Student: The target is an ANTAR domain-containing protein from Streptomyces.

Target sequence: MSPSSPDPHTQSPAVSVDELVAELERVRAENRQLRQALASHAVIDQAIGVLTVLGRISPDDGFTVLREISQHTNIKLSAVAEHVLKYAQGAALPDVLLEEVRSALTRHTGGDRPL

Starting minibinder sequence: DDEEYNLEEIDYFFYRATNYARDPEVRRVLESYRPEIRRLAAALSREDFDRAFQRFAREQEEGGIDLVASPAIARRSLRRLAELLEEALRRAAQ

A model of the two together, with the target as the first chain:
Amino acid sequence: MSPSSPDPHTQSPAVSVDELVAELERVRAENRQLRQALASHAVIDQAIGVLTVLGRISPDDGFTVLREISQHTNIKLSAVAEHVLKYAQGAALPDVLLEEVRSALTRHTGGDRPL
Amino acid sequence: DDEEYNLEEIDYFFYRATNYARDPEVRRVLESYRPEIRRLAAALSREDFDRAFQRFAREQEEGGIDLVASPAIARRSLRRLAELLEEALRRAAQ
């Protein structure tokens, strides 16, 4: 018989070291999730900026464009955003994204005329 | 997966709204509605979520609504988003 479970008679009256370690790990996991979300949001914000330049559109329209690309390609917002940022740095867009970026920007480019 | 997709879009929506909110009370309204809207979004397919959120976004744009302009507008707008997500859930259950 392998008695690995704590005996109730030996349990400390307050908070055990094991309970403190578990709480620390939970807080650290939550912190990692929050940091990951913040990084994802920053990438999306930056991609919106790229789209405002490419399409000569407002930031609100840029978000709408990014969301439409995500919906039409079934690629989540942050992944689309990463591709857009890499494209701004000279990388090629995958064909499905290139077509949708052009289409979405065309749908939202208002009043853009020569002259 | 659909849940991850829907929650990323909802979390970014709340993140953006919080950044534009100047009034602390608007931020409190946003935080009070976030859990309900996350639960509803997580329960929908991607297609049903996209349709409902697109309709919400279109209503806001056509109405010229600035969601973060006041606590009353924020409450009304978020209540409407929740209503559209709930309606989508009811339709999916048929």

All structures and mutation outcomes here are computed predictions, not measurements.

What does E8Y do? Glu8, in the binder's first helix, rests against target Lys76 and Ser78, hydrogen bonding to the Ser78 side chain and the backbone of Leu77 and Ser78.

Tutor: Predicted binding is weaker than for the starting design, and no reliable pose emerges. Tyrosine probably cannot reproduce the hydrogen bonds that the carboxylate accepts.

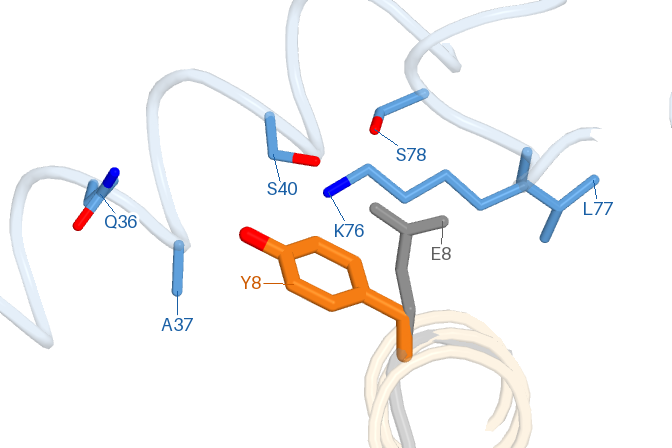
E8Y overlaid on the earlier pose near target Lys76, Leu77 and Ser78, with the old side chain gray, the new one orange and target residues blue. These views use one predicted model apiece and draw its polar contacts as dashes; some don't hold up in repeat predictions, and the text doesn't count them.

Student: In the same helix, Tyr12 touches target His41, Ile44, Ile48 and Phe63 and hydrogen bonds to Asp45. What about Y12M?

Tutor: This design is expected to be a weaker binder than the start. Its placement is uncertain, but methionine, though hydrophobic, lacks the ring and hydroxyl that seem to suit this patch.

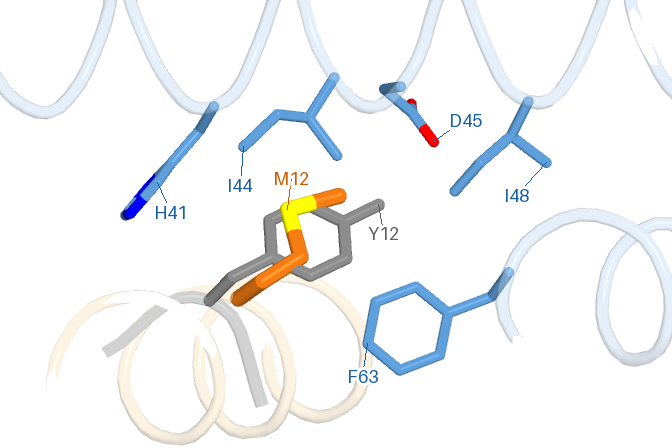
Y12M among target His41, Ile44, Asp45, Ile48 and Phe63.

Student: And E9P? Binder Glu9 lies against target Arg67 and Leu77, forming a salt bridge with the arginine.

Tutor: It is predicted to bind more weakly, with no dependable pose. Proline removes the side chain's reach and probably distorts the first helix, since it lacks a backbone amide hydrogen.

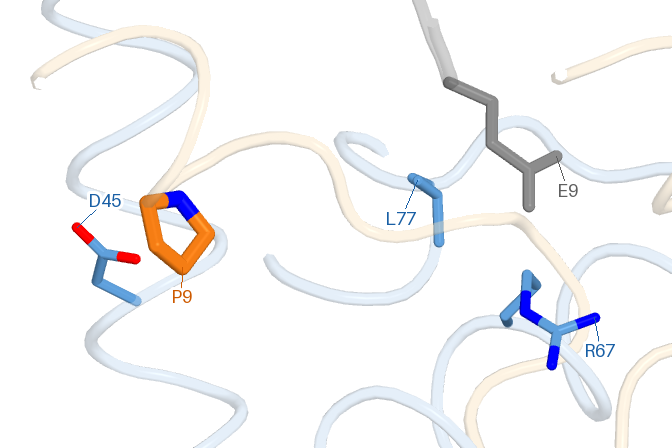
E9P overlaid on the earlier pose near target Arg67 and Leu77.

Student: Further along that helix, Tyr15 contacts target His41 and Asp45, hydrogen bonding to the latter. How does Y15L fare?

Tutor: Predicted binding is weaker, and the new contacts are unclear. Leucine's side chain cannot donate a hydrogen bond to target Asp45, which may account for the loss.

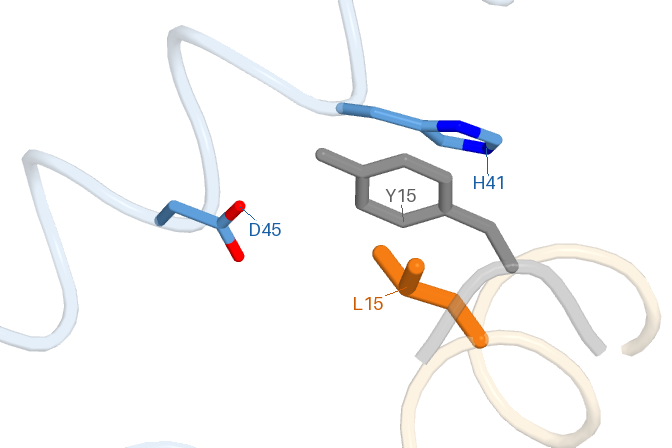
Y15L beside target His41 and Asp45.

Student: Tyr5, early in the binder's first helix, leans on target Lys76. What happens with Y5E?

Tutor: The design is predicted to bind more weakly and cannot be placed with confidence. An acid near lysine sounds attractive, but it may be repelled by the binder's own Glu4, Glu8 and Glu9.

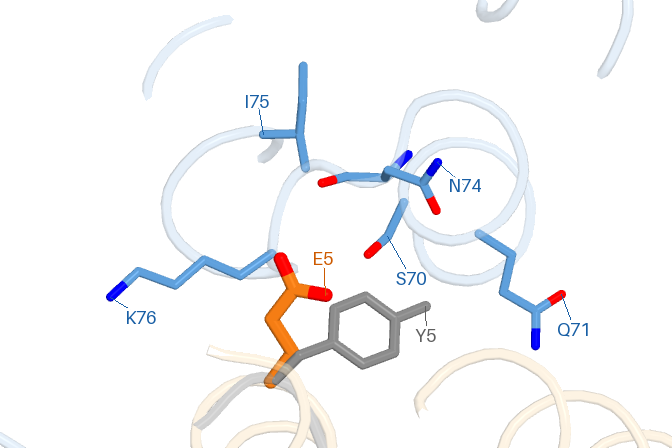
Y5E overlaid on the earlier pose near target Asn74, Ile75 and Lys76.

Student: What about E8Q, at the binder glutamate that hydrogen bonds to target Leu77 and Ser78?

Tutor: It is expected to be a weaker binder, so the start remains the best design so far. There is no trustworthy pose, but glutamine is close to glutamate in size, suggesting that the charge or the two accepting oxygens matter.

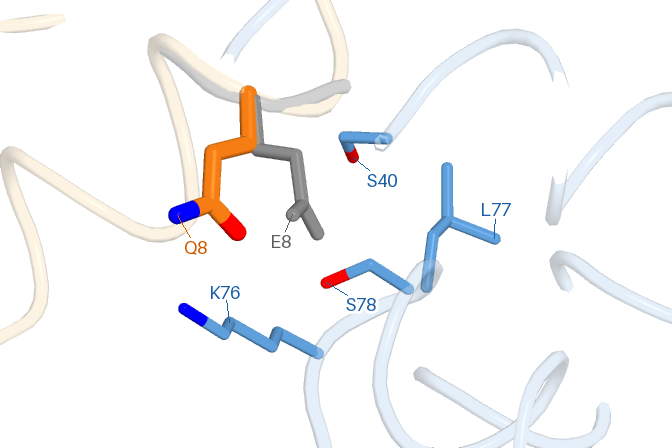
E8Q overlaid on the earlier pose near target Lys76, Leu77 and Ser78.

Student: In the binder's third helix, Asp50 sits against target Gln71. What does D50N do?

Tutor: Predicted binding is stronger, making this the best design so far. Asn50 keeps the contact and adds a hydrogen bond to target Asn74, possibly because an amide can donate as well as accept. Elsewhere, binder Tyr5 reaches target Ile75, and binder Glu9 trades its packing and salt bridge with target Arg67 for a hydrogen bond to Ser70. The benefit may therefore extend beyond one bond.

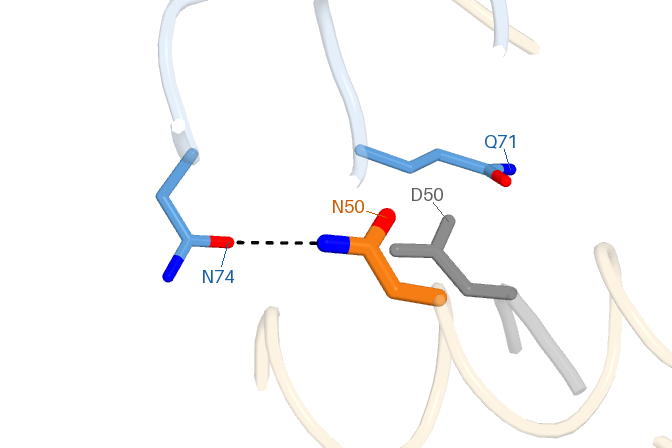
D50N beside target Gln71 and Asn74.

Student: With D50N carried forward, what does N50T do to the residue that meets target Gln71 and Asn74?

Tutor: That design is predicted to bind much more weakly, and its pose is unreliable. Threonine branches close to the backbone and may be unable to position a polar group as asparagine does. Simply being uncharged is apparently not enough.

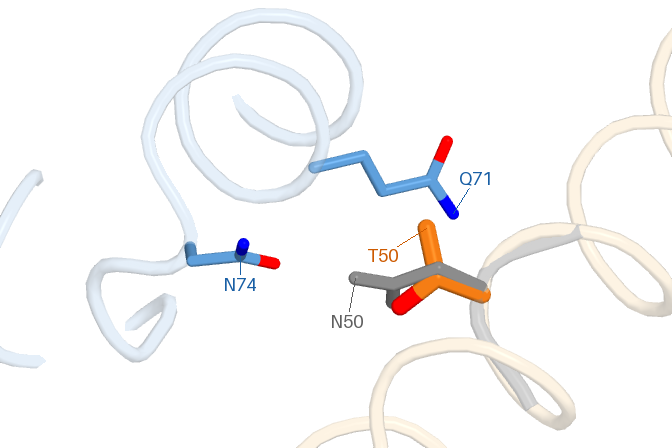
N50T overlaid on the earlier pose near target Gln71 and Asn74.

Student: Binder Glu8 still hydrogen bonds to the target backbone at Leu77 and Ser78. How does E8D compare?

Tutor: Predicted binding is far weaker than for the D50N design, with no convincing placement. Aspartate keeps the charge but is one carbon shorter, so reach seems to matter too.

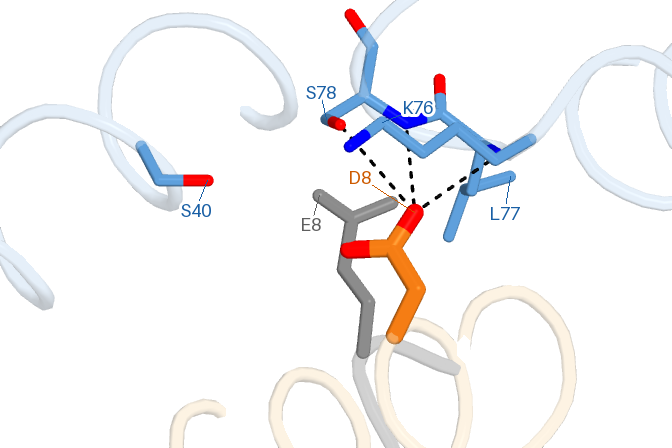
E8D beside target Lys76, Leu77 and Ser78.

Student: And E9R, now that binder Glu9 hydrogen bonds to target Ser70?

Tutor: It is expected to be a much weaker binder. Its contacts cannot be read reliably, but a positive side chain near target Arg67 would plausibly be repelled.

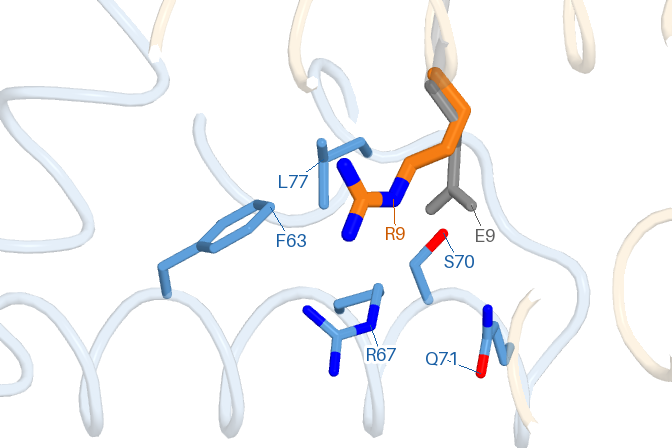
E9R overlaid on the earlier pose near target Arg67, Ser70 and Leu77.

Student: Arg16, in the binder's first helix, forms a salt bridge with target Asp60, hydrogen bonds to the Pro59 backbone and lies against Phe63. What about R16Y?

Tutor: Predicted binding is far weaker, and the pose is left in doubt. Tyrosine might still touch target Phe63, but it cannot pair charges with Asp60, a likely cost.

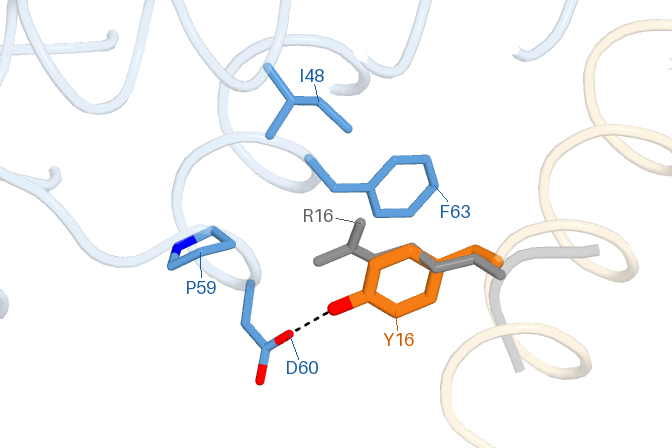
R16Y beside target Pro59, Asp60 and Phe63.

Student: Binder Tyr12 now touches target Leu77 as well as His41, Ile44, Ile48 and Phe63, and still bonds to Asp45. What does Y12H do?

Tutor: The design is predicted to bind much more weakly and has no settled pose. Histidine's smaller, more polar ring probably cannot both cover the hydrophobic patch and reach target Asp45.

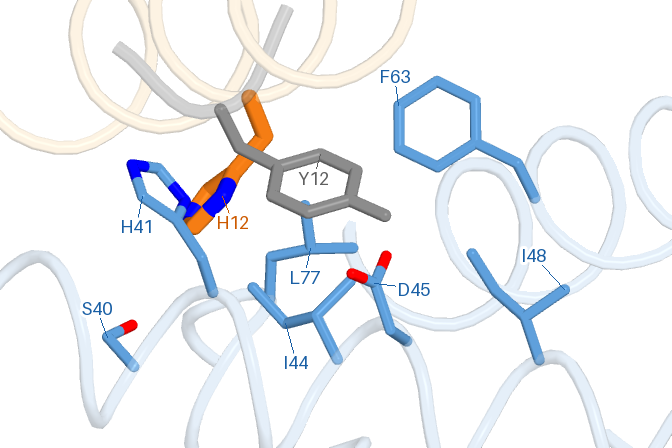
Y12H among target His41, Ile44, Asp45, Ile48, Phe63 and Leu77.

Student: Binder Tyr5 lies along the target's Asn74, Ile75 and Lys76 loop. How does Y5Q fare?

Tutor: Predicted binding is about the same, and the mutation is not kept. Gln5 only grazes that loop. Binder Glu9 shifts from target Ser70 to Arg67, binder Arg46 gains a hydrogen bond to target Ser70 while losing its packing against Asn74, and binder Tyr12 leaves target Leu77. The ring at position 5 seems dispensable, perhaps because other contacts compensate.

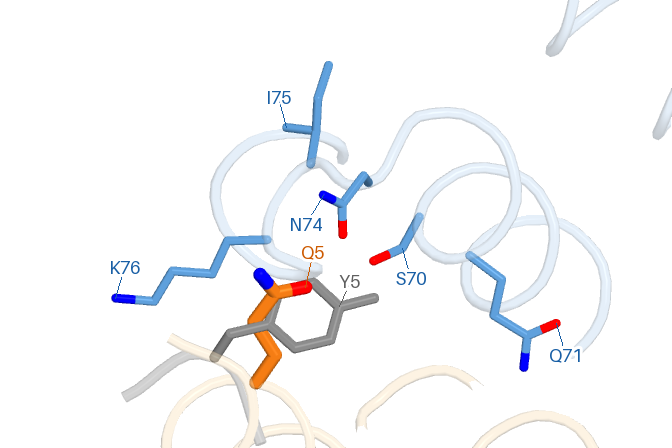
Y5Q beside target Asn74, Ile75 and Lys76.

Student: What about Y15N, where the binder's tyrosine touches target His41 and bonds to Asp45?

Tutor: A much weaker binder is expected, with no reliable pose. Asparagine can donate a hydrogen bond but is probably too short. Together with Y15L, this suggests that the site favors a hydroxyl held out on a ring.

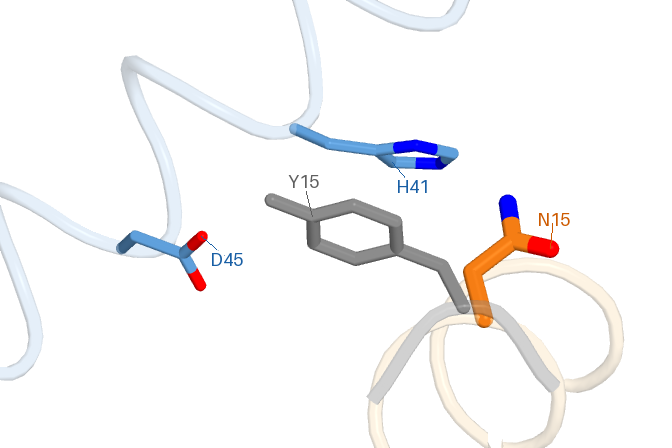
Y15N beside target His41 and Asp45.

Student: And R16Q, at the binder arginine that meets target Pro59, Asp60 and Phe63?

Tutor: It is predicted to bind far more weakly, and its position on the target is uncertain. Both replacements for Arg16 are neutral, pointing to the salt bridge with target Asp60 as a likely need.

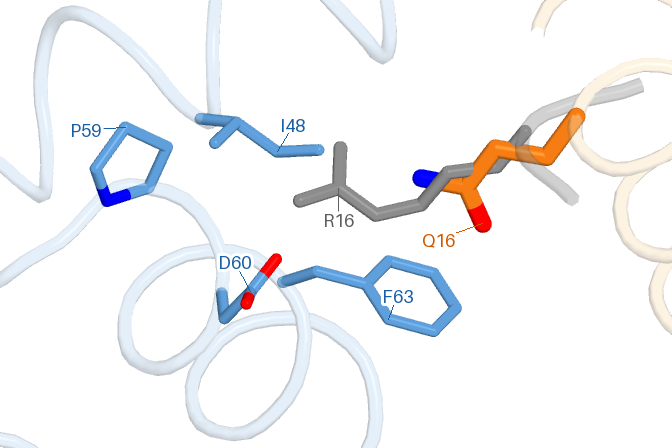
R16Q beside target Pro59, Asp60 and Phe63.

Student: What does Y5E do in the D50N design, where binder Tyr5 contacts target Asn74, Ile75 and Lys76?

Tutor: Predicted binding is weaker. Glu5 touches only target Lys76, while binder Glu8 loses its packing against that lysine and its backbone hydrogen bonds to target Leu77 and Ser78. Since glutamine is tolerated at position 5, the added charge probably unsettles Glu8, one helical turn away.

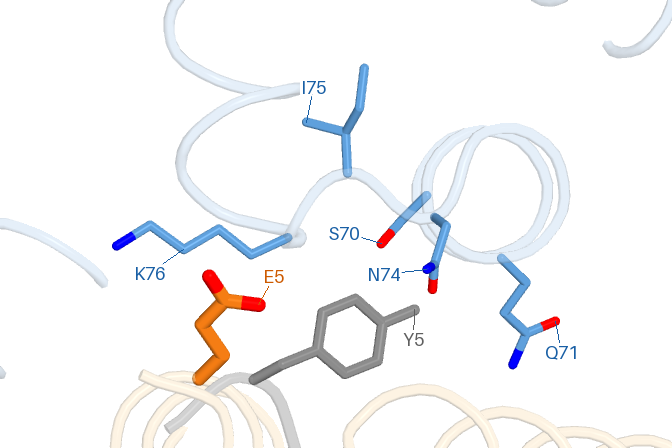
Y5E beside target Asn74, Ile75 and Lys76.

Student: Gln54, in the binder's third helix, only brushes target Gln71 and His72. What about Q54T?

Tutor: This design is predicted to bind more tightly, so Q54T joins D50N in the best design so far. Thr54 hydrogen bonds to target Arg67 and Gln71, its short side chain apparently holding a hydroxyl within reach of both. Binder Glu9 swaps target Ser70 for the Arg67 salt bridge, and binder Tyr15 packs against target Asp45 again. Target Asn74 loses its packing with binder Arg46 and its hydrogen bond to binder Asn50, so that bond appears to be optional.

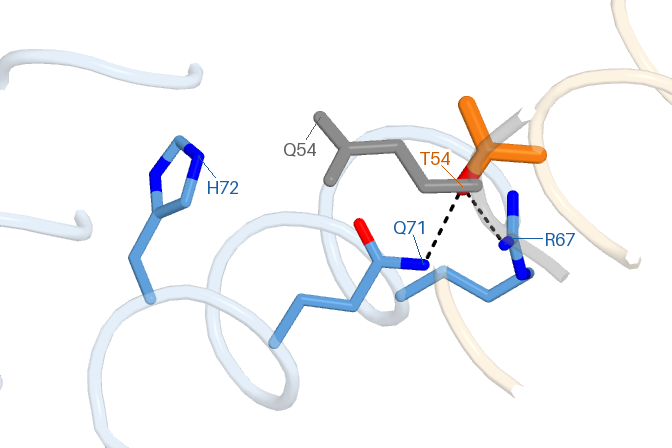
Q54T beside target Arg67, Gln71 and His72.

Student: With binder Glu9 touching target Arg67 and salt bridged to it, how does E9R fare?

Tutor: Predicted binding is much weaker than for the best design so far, and no credible pose results. Repulsion between the two arginines is again a plausible cause.

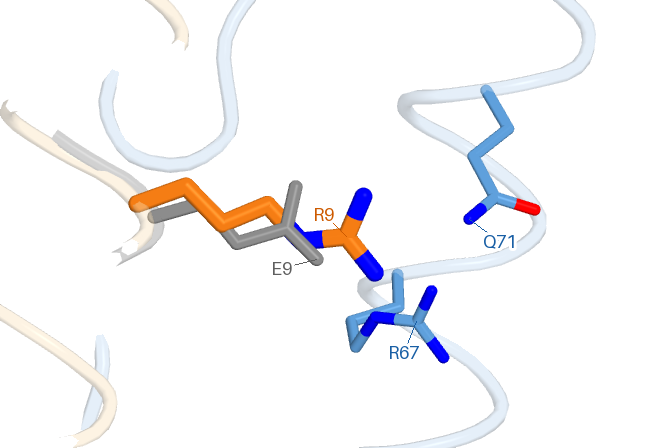
E9R overlaid on the earlier pose near target Arg67 and Gln71.

Student: And E9M, at that same binder glutamate paired with target Arg67?

Tutor: It is expected to be a stronger binder, and the mutation is kept. Met9 gives up the salt bridge but lies against target Arg67 and Leu77. A flexible, nonpolar chain probably suits the leucine and the arginine's hydrocarbon stem, without proline's helix strain or arginine's charge. Binder Tyr5 and Arg46 also gain packing against target Asn74, and binder Glu61 gains a hydrogen bond to target Thr64, while binder Thr54 loses its bond to target Arg67.

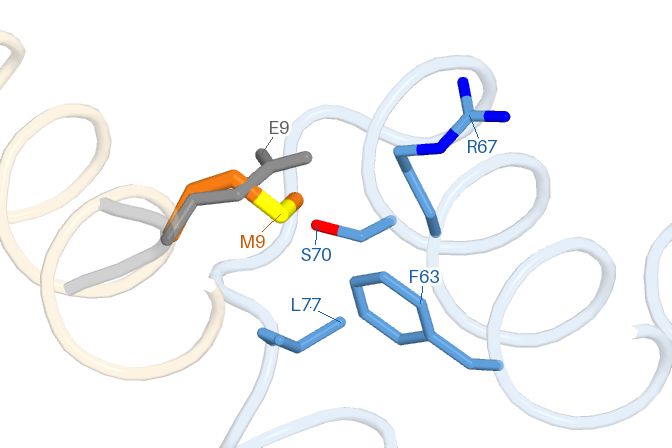
E9M among target Phe63, Arg67, Ser70 and Leu77.

Student: Which design is best overall?

Tutor: The one carrying E9M, D50N and Q54T. It is predicted to bind far more tightly than the start, and its interface is modelled with confidence.

Final sequence: DDEEYNLEMIDYFFYRATNYARDPEVRRVLESYRPEIRRLAAALSREDFNRAFTRFAREQEEGGIDLVASPAIARRSLRRLAELLEEALRRAAQ

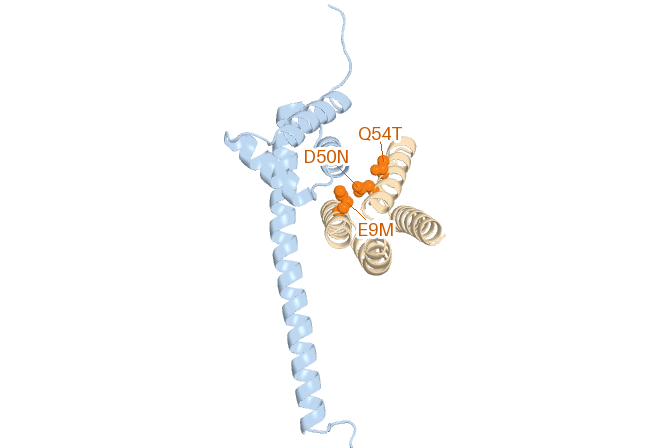
The final complex, with the target pale blue, the binder pale orange and the side chains that differ from the start as orange spheres.

Student: What does this target want from a binder?

Tutor: The predictions favor four anchors on the binder's first helix. Glu8 offers a carboxylate long enough to reach target Leu77 and Ser78. Tyr12 covers the hydrophobic patch around target Ile44, Ile48 and Phe63, Tyr15 lies against target His41, and both hydrogen bond to target Asp45. Arg16 supplies a positive partner for target Asp60.

Around these, they favor nonpolar methionine at binder position 9, and the small polar Asn50 and Thr54 on the third helix, facing target Gln71. Binder position 5 accepts tyrosine or glutamine. They disfavor glutamate at 5, proline or arginine at 9, threonine at 50, and every anchor replacement tried, even ones as conservative as E8D and E8Q.